Biochemist: How does a nanobody grip a largely helical surface where aromatic rings sit among lysines? It has to cover greasy side chains while accommodating the charges beside them.

The target is an ACB domain-containing protein: MGLKEDFDKAAEEAKALPDNTSNDDKLSLYGLFKQATVGDNTTSRPGIFEPKGKAKWDAWDKEKGKSKEEAMQAYIDLVQSLKAKYGA

The starting nanobody is: EVQLVESGGGVVQPGGSLRLSCAASGFTFSKYEMSWVRQAPGKGPEWVSWISEMGILIFYADSVKGRFTISRDNSKNTLYLQMNSLRPEDTALYYCARDAYGSLFPEFEYSSQGTLVTVSS

In silico complex, binder last:
């Protein structure tokens, strides 16, 4: 299937984004990746012991409702946008 | 059988460096977020660092930020922790953990022996 192959390629390309890619952009990639590979977030929002757990949980949860296919396409689009933004 | 095997620990002087490895087998490594956790003698476990499935998103505990670097090589099913500028308070048993979704603390779904790091002159 072409979409899955394009998504896998985008995931590899995202590894080449520069270190100064913002944490917000990295969190957006994370959330879409989780929605694309796992689906809707059905977990409980983490408490205080895992200090960055809330940020990554919120990033995944905000994509809730997208089909895996929609999340794959959104991930692909985001990677292309970030490559242009950061000159990659 | 799911296994996580840590290596690379040892005795090092303050200011020194060590690189820890965690070899994973028995599961699809690339599908899991991973963490390093340490436990100093007489203390409870302390989360050290976390890395996403593709290695793009990374978090560190404040106590190690700027000195430690987490990385992963999914083609080798291996997680790494590069530890620089080591201090006596970094002395601990270090172990890797496969992170479970929805956990308030990285779960140790699979037991590991860990690798001992001792920082002393």
């Amino acid at each position: 299937m072409g979409l899955k192959e394009d998504f896998d390629k985008a995931a590899e390309e995202a590894k080449a984004l520069p270190d100064n890619t913002s944490n917000d952009d990295k969190l957006s990639l994370y959330g879409l990746f989780k929605q694309a590979t796992v689906g809707d977030n059905t977990t409980s929002r983490p408490g205080i012991f895992e200090p960055k757990g809330k940020a990554k949980w919120d990033a995944w949860d905000k994509e809730k409702g997208k089909s895996k296919e929609e999340a794959m396409q959104a991930y692909i689009d985001l990677v292309q946008s970030l490559k242009a933004k950061y000159g990659a | 059988e799911v296994q996580l095997v840590e290596s690379g620990g040892g005795v090092v002087q303050p200011g020194g460096s060590l690189r820890l490895s965690c070899a994973a087998s028995g599961f699809t490594f690339s599908k899991y977020e991973m963490s390093w956790v340490r436990q100093a003698p007489g203390k409870g476990p302390e989360w050290v660092s976390w890395i996403s499935e593709m290695g793009i998103l990374i978090f560190y505990a404040d106590s190690v930020k700027g000195r430690f670097t987490i990385s992963r090589d999914n083609s080798k099913n291996t997680l790494y922790l590069q530890m620089n500028s080591l201090r006596p308070e970094d002395t601990a048993l270090y172990y890797c953990a496969r992170d479970a979704y929805g956990s308030l603390f990285p779960e140790f779904e699979y037991s590991s022996q860990g690798t001992l790091v001792t920082v002393s002159s």

Structural biologist: We can compare variants, bearing in mind that every structure and every shift in binding here comes from computation, not experiment. Numbering runs sequentially along each chain, with no antibody scheme.

Biochemist: The first step combines L104Y and E109D. Leu104 grazes target Arg45, Pro46, Gly47, Phe49 and Glu50, while Glu109 makes no lasting contact. What happens to binding?

Structural biologist: It is predicted to go up, making this the current lead. Tyr104 rests against target Gly53, Asp109 stays unengaged, and binder Ile56 loses contact with target Lys15. Firmer seating at 104 may help, but neither edit can take sole credit.

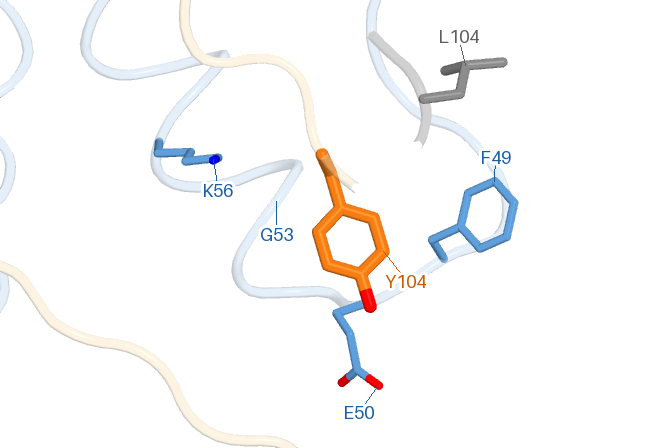
L104Y near target Phe49, Glu50, Gly53 and Lys56, with the old side chain gray, the new one orange and target residues blue. The close-ups each come from a single predicted structure, whose polar contacts are dashed; the text counts only contacts that most of the models share.

Biochemist: Met54 lies against target Ala11 and Phe33, and Tyr101 against target Val38. With M54W and Y101L, would you call the binder stronger or weaker?

Structural biologist: Far weaker by prediction, so the lead stands. No reliable bound arrangement emerges. Tryptophan may be too bulky for the methionine's space, or leucine may replace the tyrosine poorly.

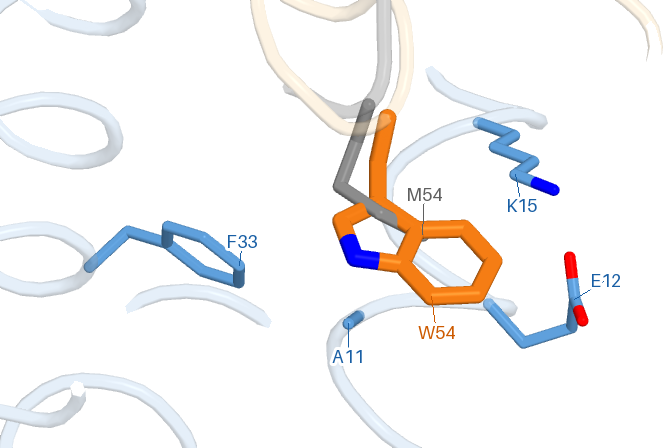
M54W with target Ala11, Glu12, Lys15 and Phe33.

Biochemist: Phe59 leans on target Lys52 and Lys56, and Gly102 brushes target Trp60. Which way does binding move with F59L and G102R?

Structural biologist: Downward in the model, so neither is kept. Leu59 retains both lysine contacts, Arg102 skims target Thr43, and binder Ile56 gains target Leu29. However, binder Asp99 loses its salt bridge to target Lys56, perhaps disturbed by the added positive charge.

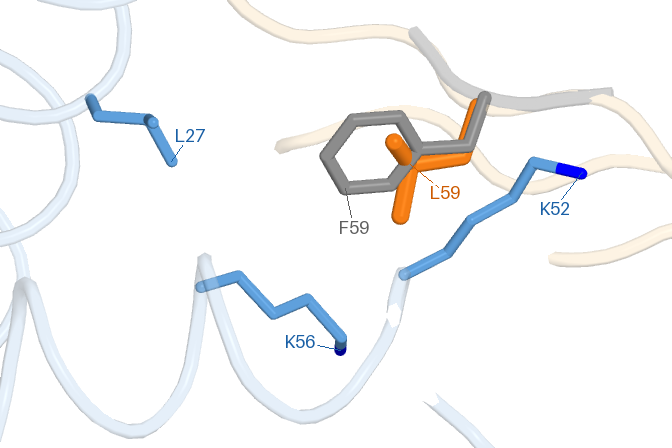
F59L with target Leu27, Lys52 and Lys56.

Biochemist: Ser52 contacts target Tyr30, and Phe105 target Phe49. If S52M and F105L were the only differences from the current lead, would binding stay the same?

Structural biologist: Yes, it is expected to be about the same, and the lead is unchanged. Met52 reaches target Phe33 as well as Tyr30, while Leu105 has no stable partner. A gain and a loss may cancel.

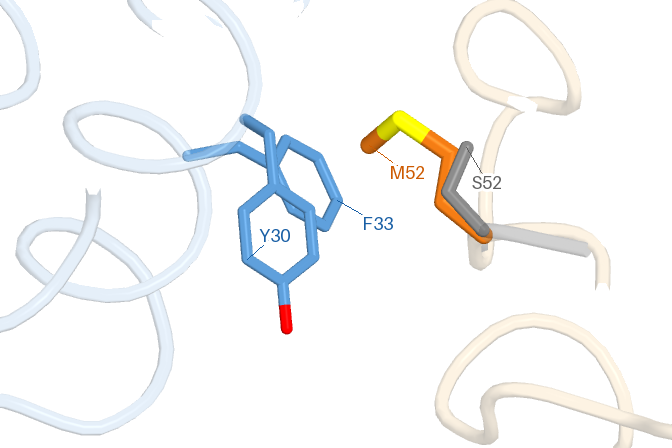
S52M with target Tyr30 and Phe33.

Biochemist: Take G102S alone, at the glycine that grazes target Trp60. In which direction does it push binding?

Structural biologist: Downward, as computed, so glycine stays. Ser102 only brushes target Thr43. Since even a small side chain costs something, I infer that this loop needs glycine's compactness or its unusual backbone freedom.

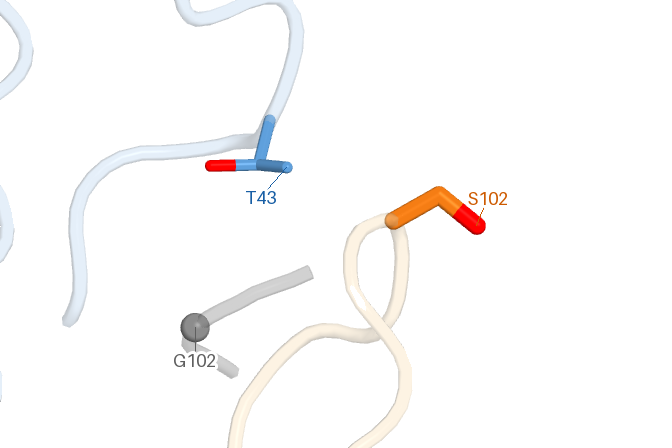
G102S with target Thr43.

Biochemist: Ile56 sits against target Ala14 and Lys26, and Tyr101 against target Val38. If I dropped I56Q with Y101F from the panel, would I miss a better binder?

Structural biologist: No, drop it; predicted binding falls steeply, with no trustworthy pose. Glutamine puts a polar amide where hydrocarbon was packed, and phenylalanine lacks tyrosine's hydrogen-bonding hydroxyl. Either could be responsible.

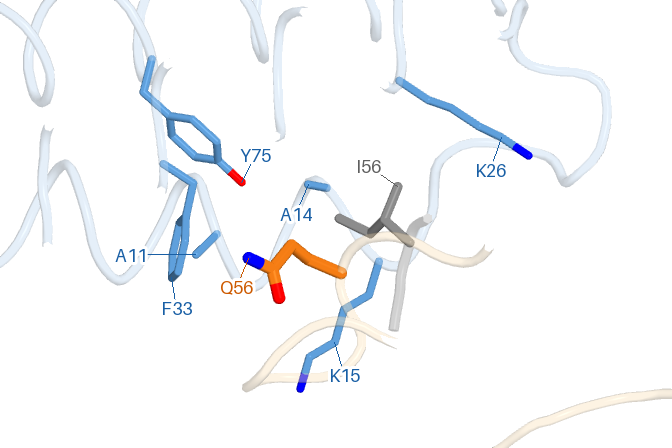
I56Q with target Ala11, Ala14, Lys15, Lys26, Phe33 and Tyr75.

Biochemist: Glu53 touches target Phe33 and forms a salt bridge with target Lys34, while Tyr104 rests on target Gly53. What happens in the E53L, Y104H variant?

Structural biologist: Binding is predicted to drop sharply, and the lead holds. The complex is too uncertain to give new contacts. Leucine cannot pair with the lysine's charge, a plausible cause, although the histidine may contribute.

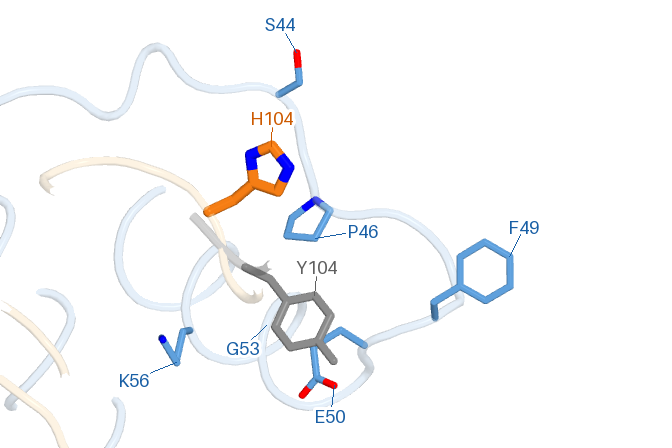
Y104H with target Pro46, Phe49, Glu50, Gly53 and Lys56.

Biochemist: G102L and Y104L replace the glycine beside target Trp60 and the tyrosine on target Gly53. Stronger or weaker?

Structural biologist: Much weaker in the prediction, so both are discarded. Leu102 packs against target Trp60, and Leu104 against target Pro46, Lys56 and Trp57, with a backbone hydrogen bond to that lysine. Yet binder Asp99 loses its salt bridge to the same lysine. The added contacts may come at the price of a distorted loop.

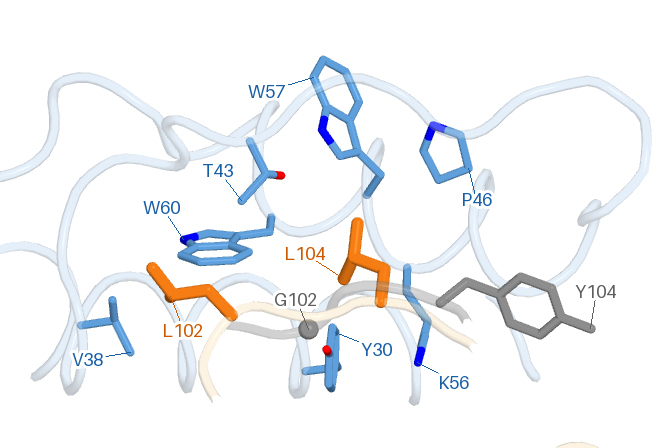
Y104L and G102L with target Pro46, Lys56, Trp57 and Trp60.

Biochemist: Glu33 packs against and hydrogen-bonds to target Tyr30, and pairs with target Lys34 and Lys56. Trp50 covers target Tyr30 and Lys56. Where does binding move with E33Y and W50E?

Structural biologist: Far downward, the model says, leaving the lead in place and yielding no credible pose. The pair still offers one acid and one aromatic ring, but in exchanged positions, which suggests that their placement matters.

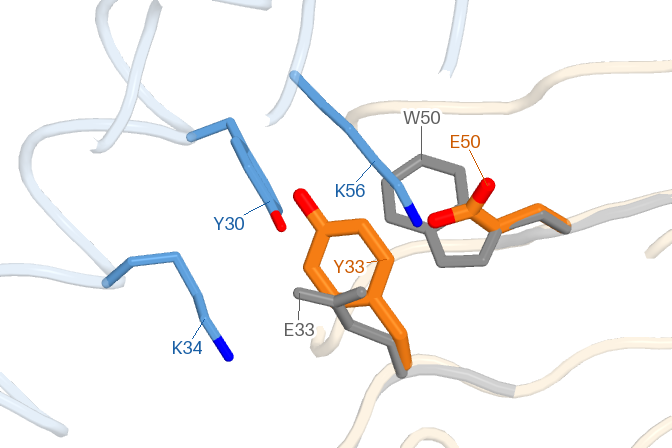
E33Y and W50E laid onto the earlier pose, with target Tyr30, Lys34 and Lys56.

Biochemist: If F105V were the only difference, removing the ring that meets target Phe49, would binding remain the same?

Structural biologist: No, it is predicted to decrease, so phenylalanine stays. Val105 finds no lasting contact, and a new one between binder Trp47 and target Pro51 does not compensate. Valine is probably too short to replace the ring's packing.

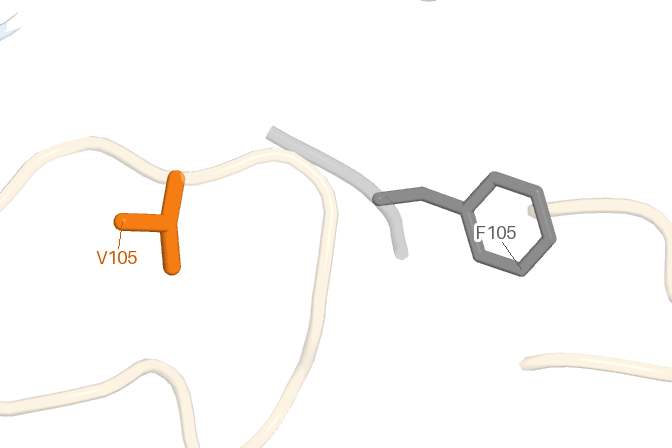
F105V, with no target residue near enough to draw.

Biochemist: F59D puts an acid where the ring lies along target Lys52 and Lys56. Which way does that push binding?

Structural biologist: Downward by prediction, and it is not kept. Asp59 hardly reaches either lysine, and binder Glu33 and Asp99 both lose their salt bridges to target Lys56. Binder Ile56 gains target Leu29, and Tyr104 gains target Thr43 and a hydrogen bond to the target's Gly53 backbone, but these fall short. Lysine has a long hydrocarbon stem, and covering it seems more useful here than offering a countercharge.

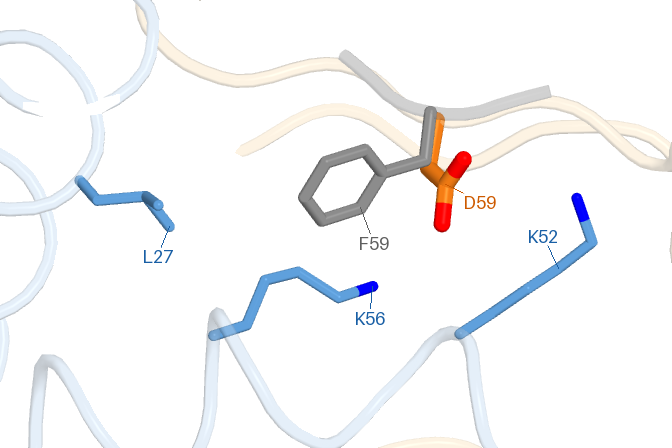
F59D with target Leu27, Lys52 and Lys56.

Biochemist: Ile58 has no persistent contact with the target. Would leaving I58K off the panel mean missing a better binder?

Structural biologist: Yes, keep it; it is predicted to bind better and becomes the current lead. Lys58 makes no persistent contact either, so the contacts do not explain the gain.

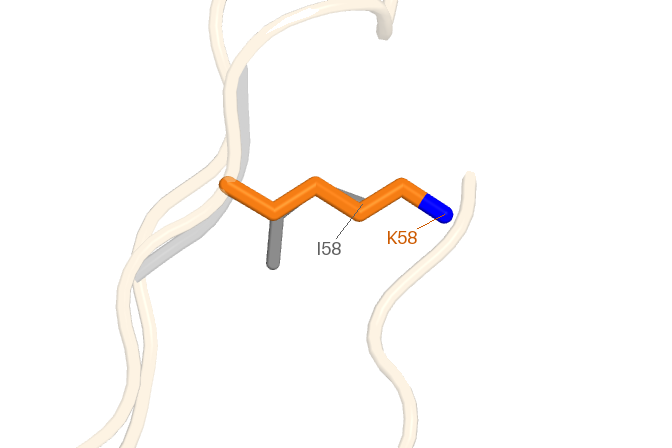
I58K, with no target residue near enough to draw.

Biochemist: Ile56 now touches target Ala14, Lys15 and Lys26, and Tyr101 still meets target Val38. What happens with I56E and Y101W?

Structural biologist: Computed binding falls a long way, with no dependable pose, and neither edit carries forward. Burying a carboxylate in place of isoleucine could be costly even near lysines, and tryptophan may crowd position 101. The two effects cannot be separated.

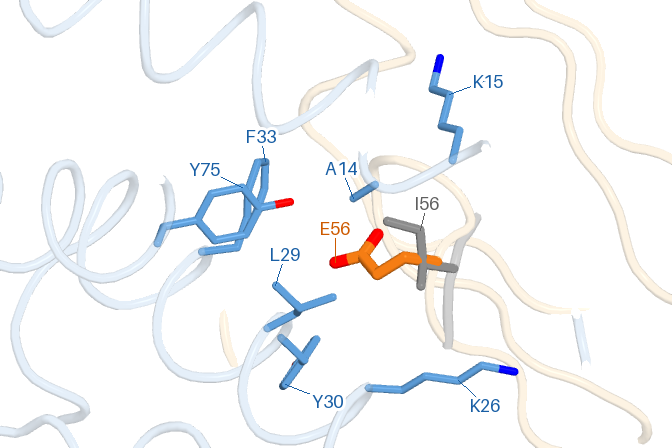
I56E with target Ala14, Lys15, Lys26, Leu29, Tyr30 and Phe33.

Biochemist: In the current lead, Tyr104 lies against target Pro46 and Lys56. Would Y104G give a stronger or weaker binder?

Structural biologist: Stronger, as modelled, and it becomes the current lead. Gly104 merely grazes target Lys56, so added contact is not the explanation. Glycine may let the loop settle into a shape that larger residues hinder.

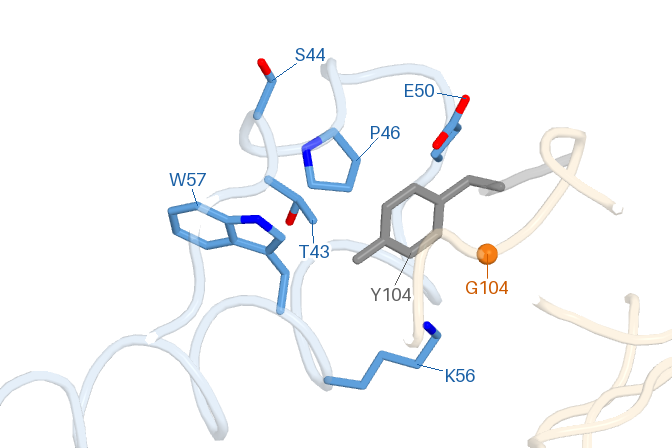
Y104G with target Thr43, Ser44, Pro46, Glu50, Lys56 and Trp57.

Biochemist: Phe105 now only skims target Glu50. Which direction does binding move with F105R?

Structural biologist: Downward in the prediction, so the lead stands. Arg105 forms a salt bridge with target Glu50 and a hydrogen bond to the target's Ser44 backbone, while binder Tyr101 regains target Val38. Those polar bonds may not repay the cost of stripping water from arginine and fixing its flexible chain.

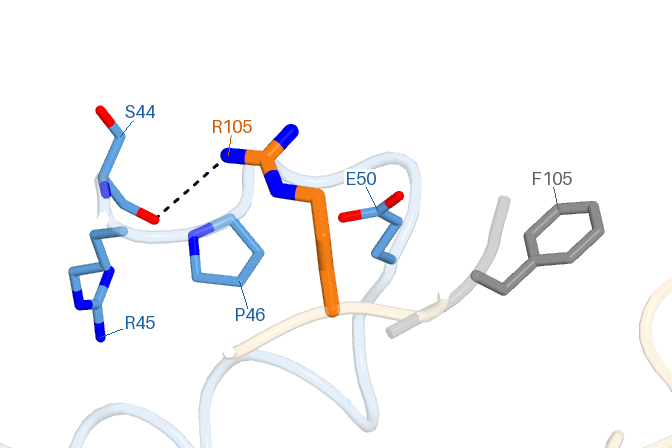
F105R with target Ser44, Arg45, Pro46 and Glu50.

Biochemist: Ser103 brushes target Lys56, and Pro106 has no stable target partner. With only S103G and P106N changed, would binding remain the same?

Structural biologist: No, it is expected to increase, and this step gives the current lead. Gly103 lightly touches target Thr43 and Trp60, and Asn106 stays unengaged. Their neighbours gain: Tyr101 packs against target Val38, and Phe105 against target Gly53 and Lys56. A more pliable loop may seat both rings better, though I cannot say which edit matters.

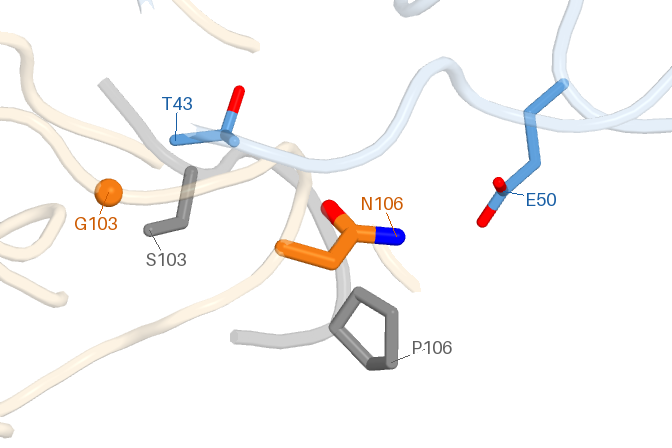
S103G and P106N with target Thr43 and Glu50.

Biochemist: Glu33 still engages target Tyr30, Lys34 and Lys56, while Gly102 grazes target Lys34, Val38, Thr43 and Trp60. In which direction do E33D and G102L push binding?

Structural biologist: Steeply downward by prediction, with no convincing pose, so neither is kept. Aspartate preserves the charge but may be too short to reach the same partners. Leucine could also explain it, given that serine alone is unfavorable at 102.

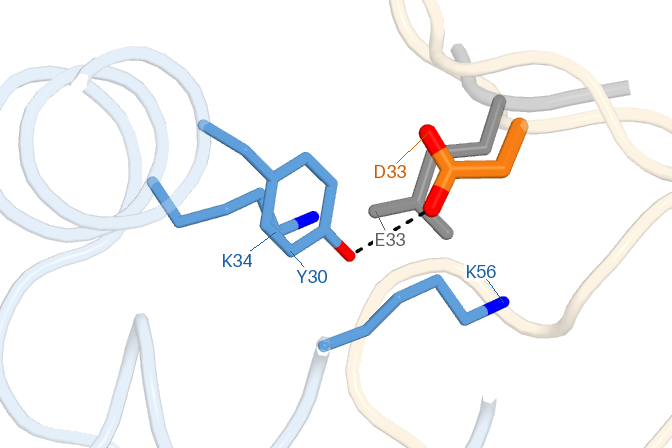
E33D with target Tyr30, Lys34 and Lys56.

Biochemist: Which design ranks best overall?

Structural biologist: The one carrying I58K, S103G, L104G, P106N and E109D relative to the start. It is predicted to bind far better than the starting nanobody, with a confidently modelled interface.

Its sequence is: EVQLVESGGGVVQPGGSLRLSCAASGFTFSKYEMSWVRQAPGKGPEWVSWISEMGILKFYADSVKGRFTISRDNSKNTLYLQMNSLRPEDTALYYCARDAYGGGFNEFDYSSQGTLVTVSS

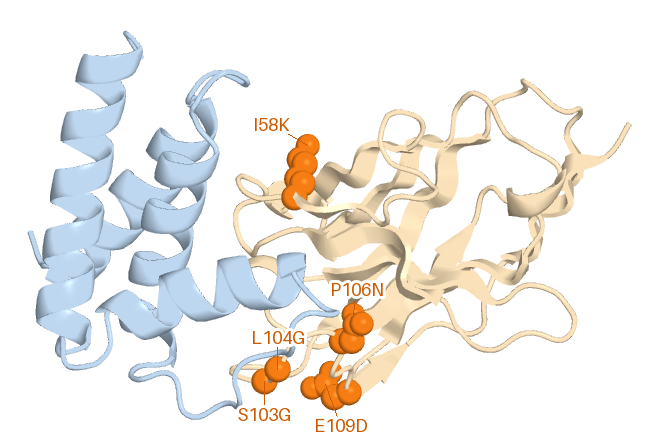
The whole final complex, with the target pale blue, the binder pale orange and side chains that differ from the start as orange spheres.

Biochemist: So what does this target want from a binder?

Structural biologist: The predictions favor well-placed acids surrounded by hydrophobic packing. Binder Glu33 links target Tyr30, Lys34 and Lys56, binder Glu53 pairs with target Lys34, and binder Asp62 with target Lys52. The binder's aromatic Trp47, Trp50, Phe59 and Phe105 together cover target Tyr30, Lys52 and Lys56. Its nonpolar Met54, Ile56 and Leu57 fill the helical surface around target Ala11, Ala14, Leu27 and Phe33. Its Tyr101 meets target Val38 and hydrogen-bonds to the target's Thr37 backbone.

They also favor glycines at binder positions 102 to 104, most directly at 102 and 104, and lysine at 58. Single edits argue against serine at 102, aspartate at 59, and valine or arginine at 105. Replacing binder Glu33, Trp50, Glu53, Met54, Ile56 or Tyr101 looks risky too, though that evidence comes only from paired edits. In these models, a nearby opposite charge is not reason enough to give up an aromatic ring.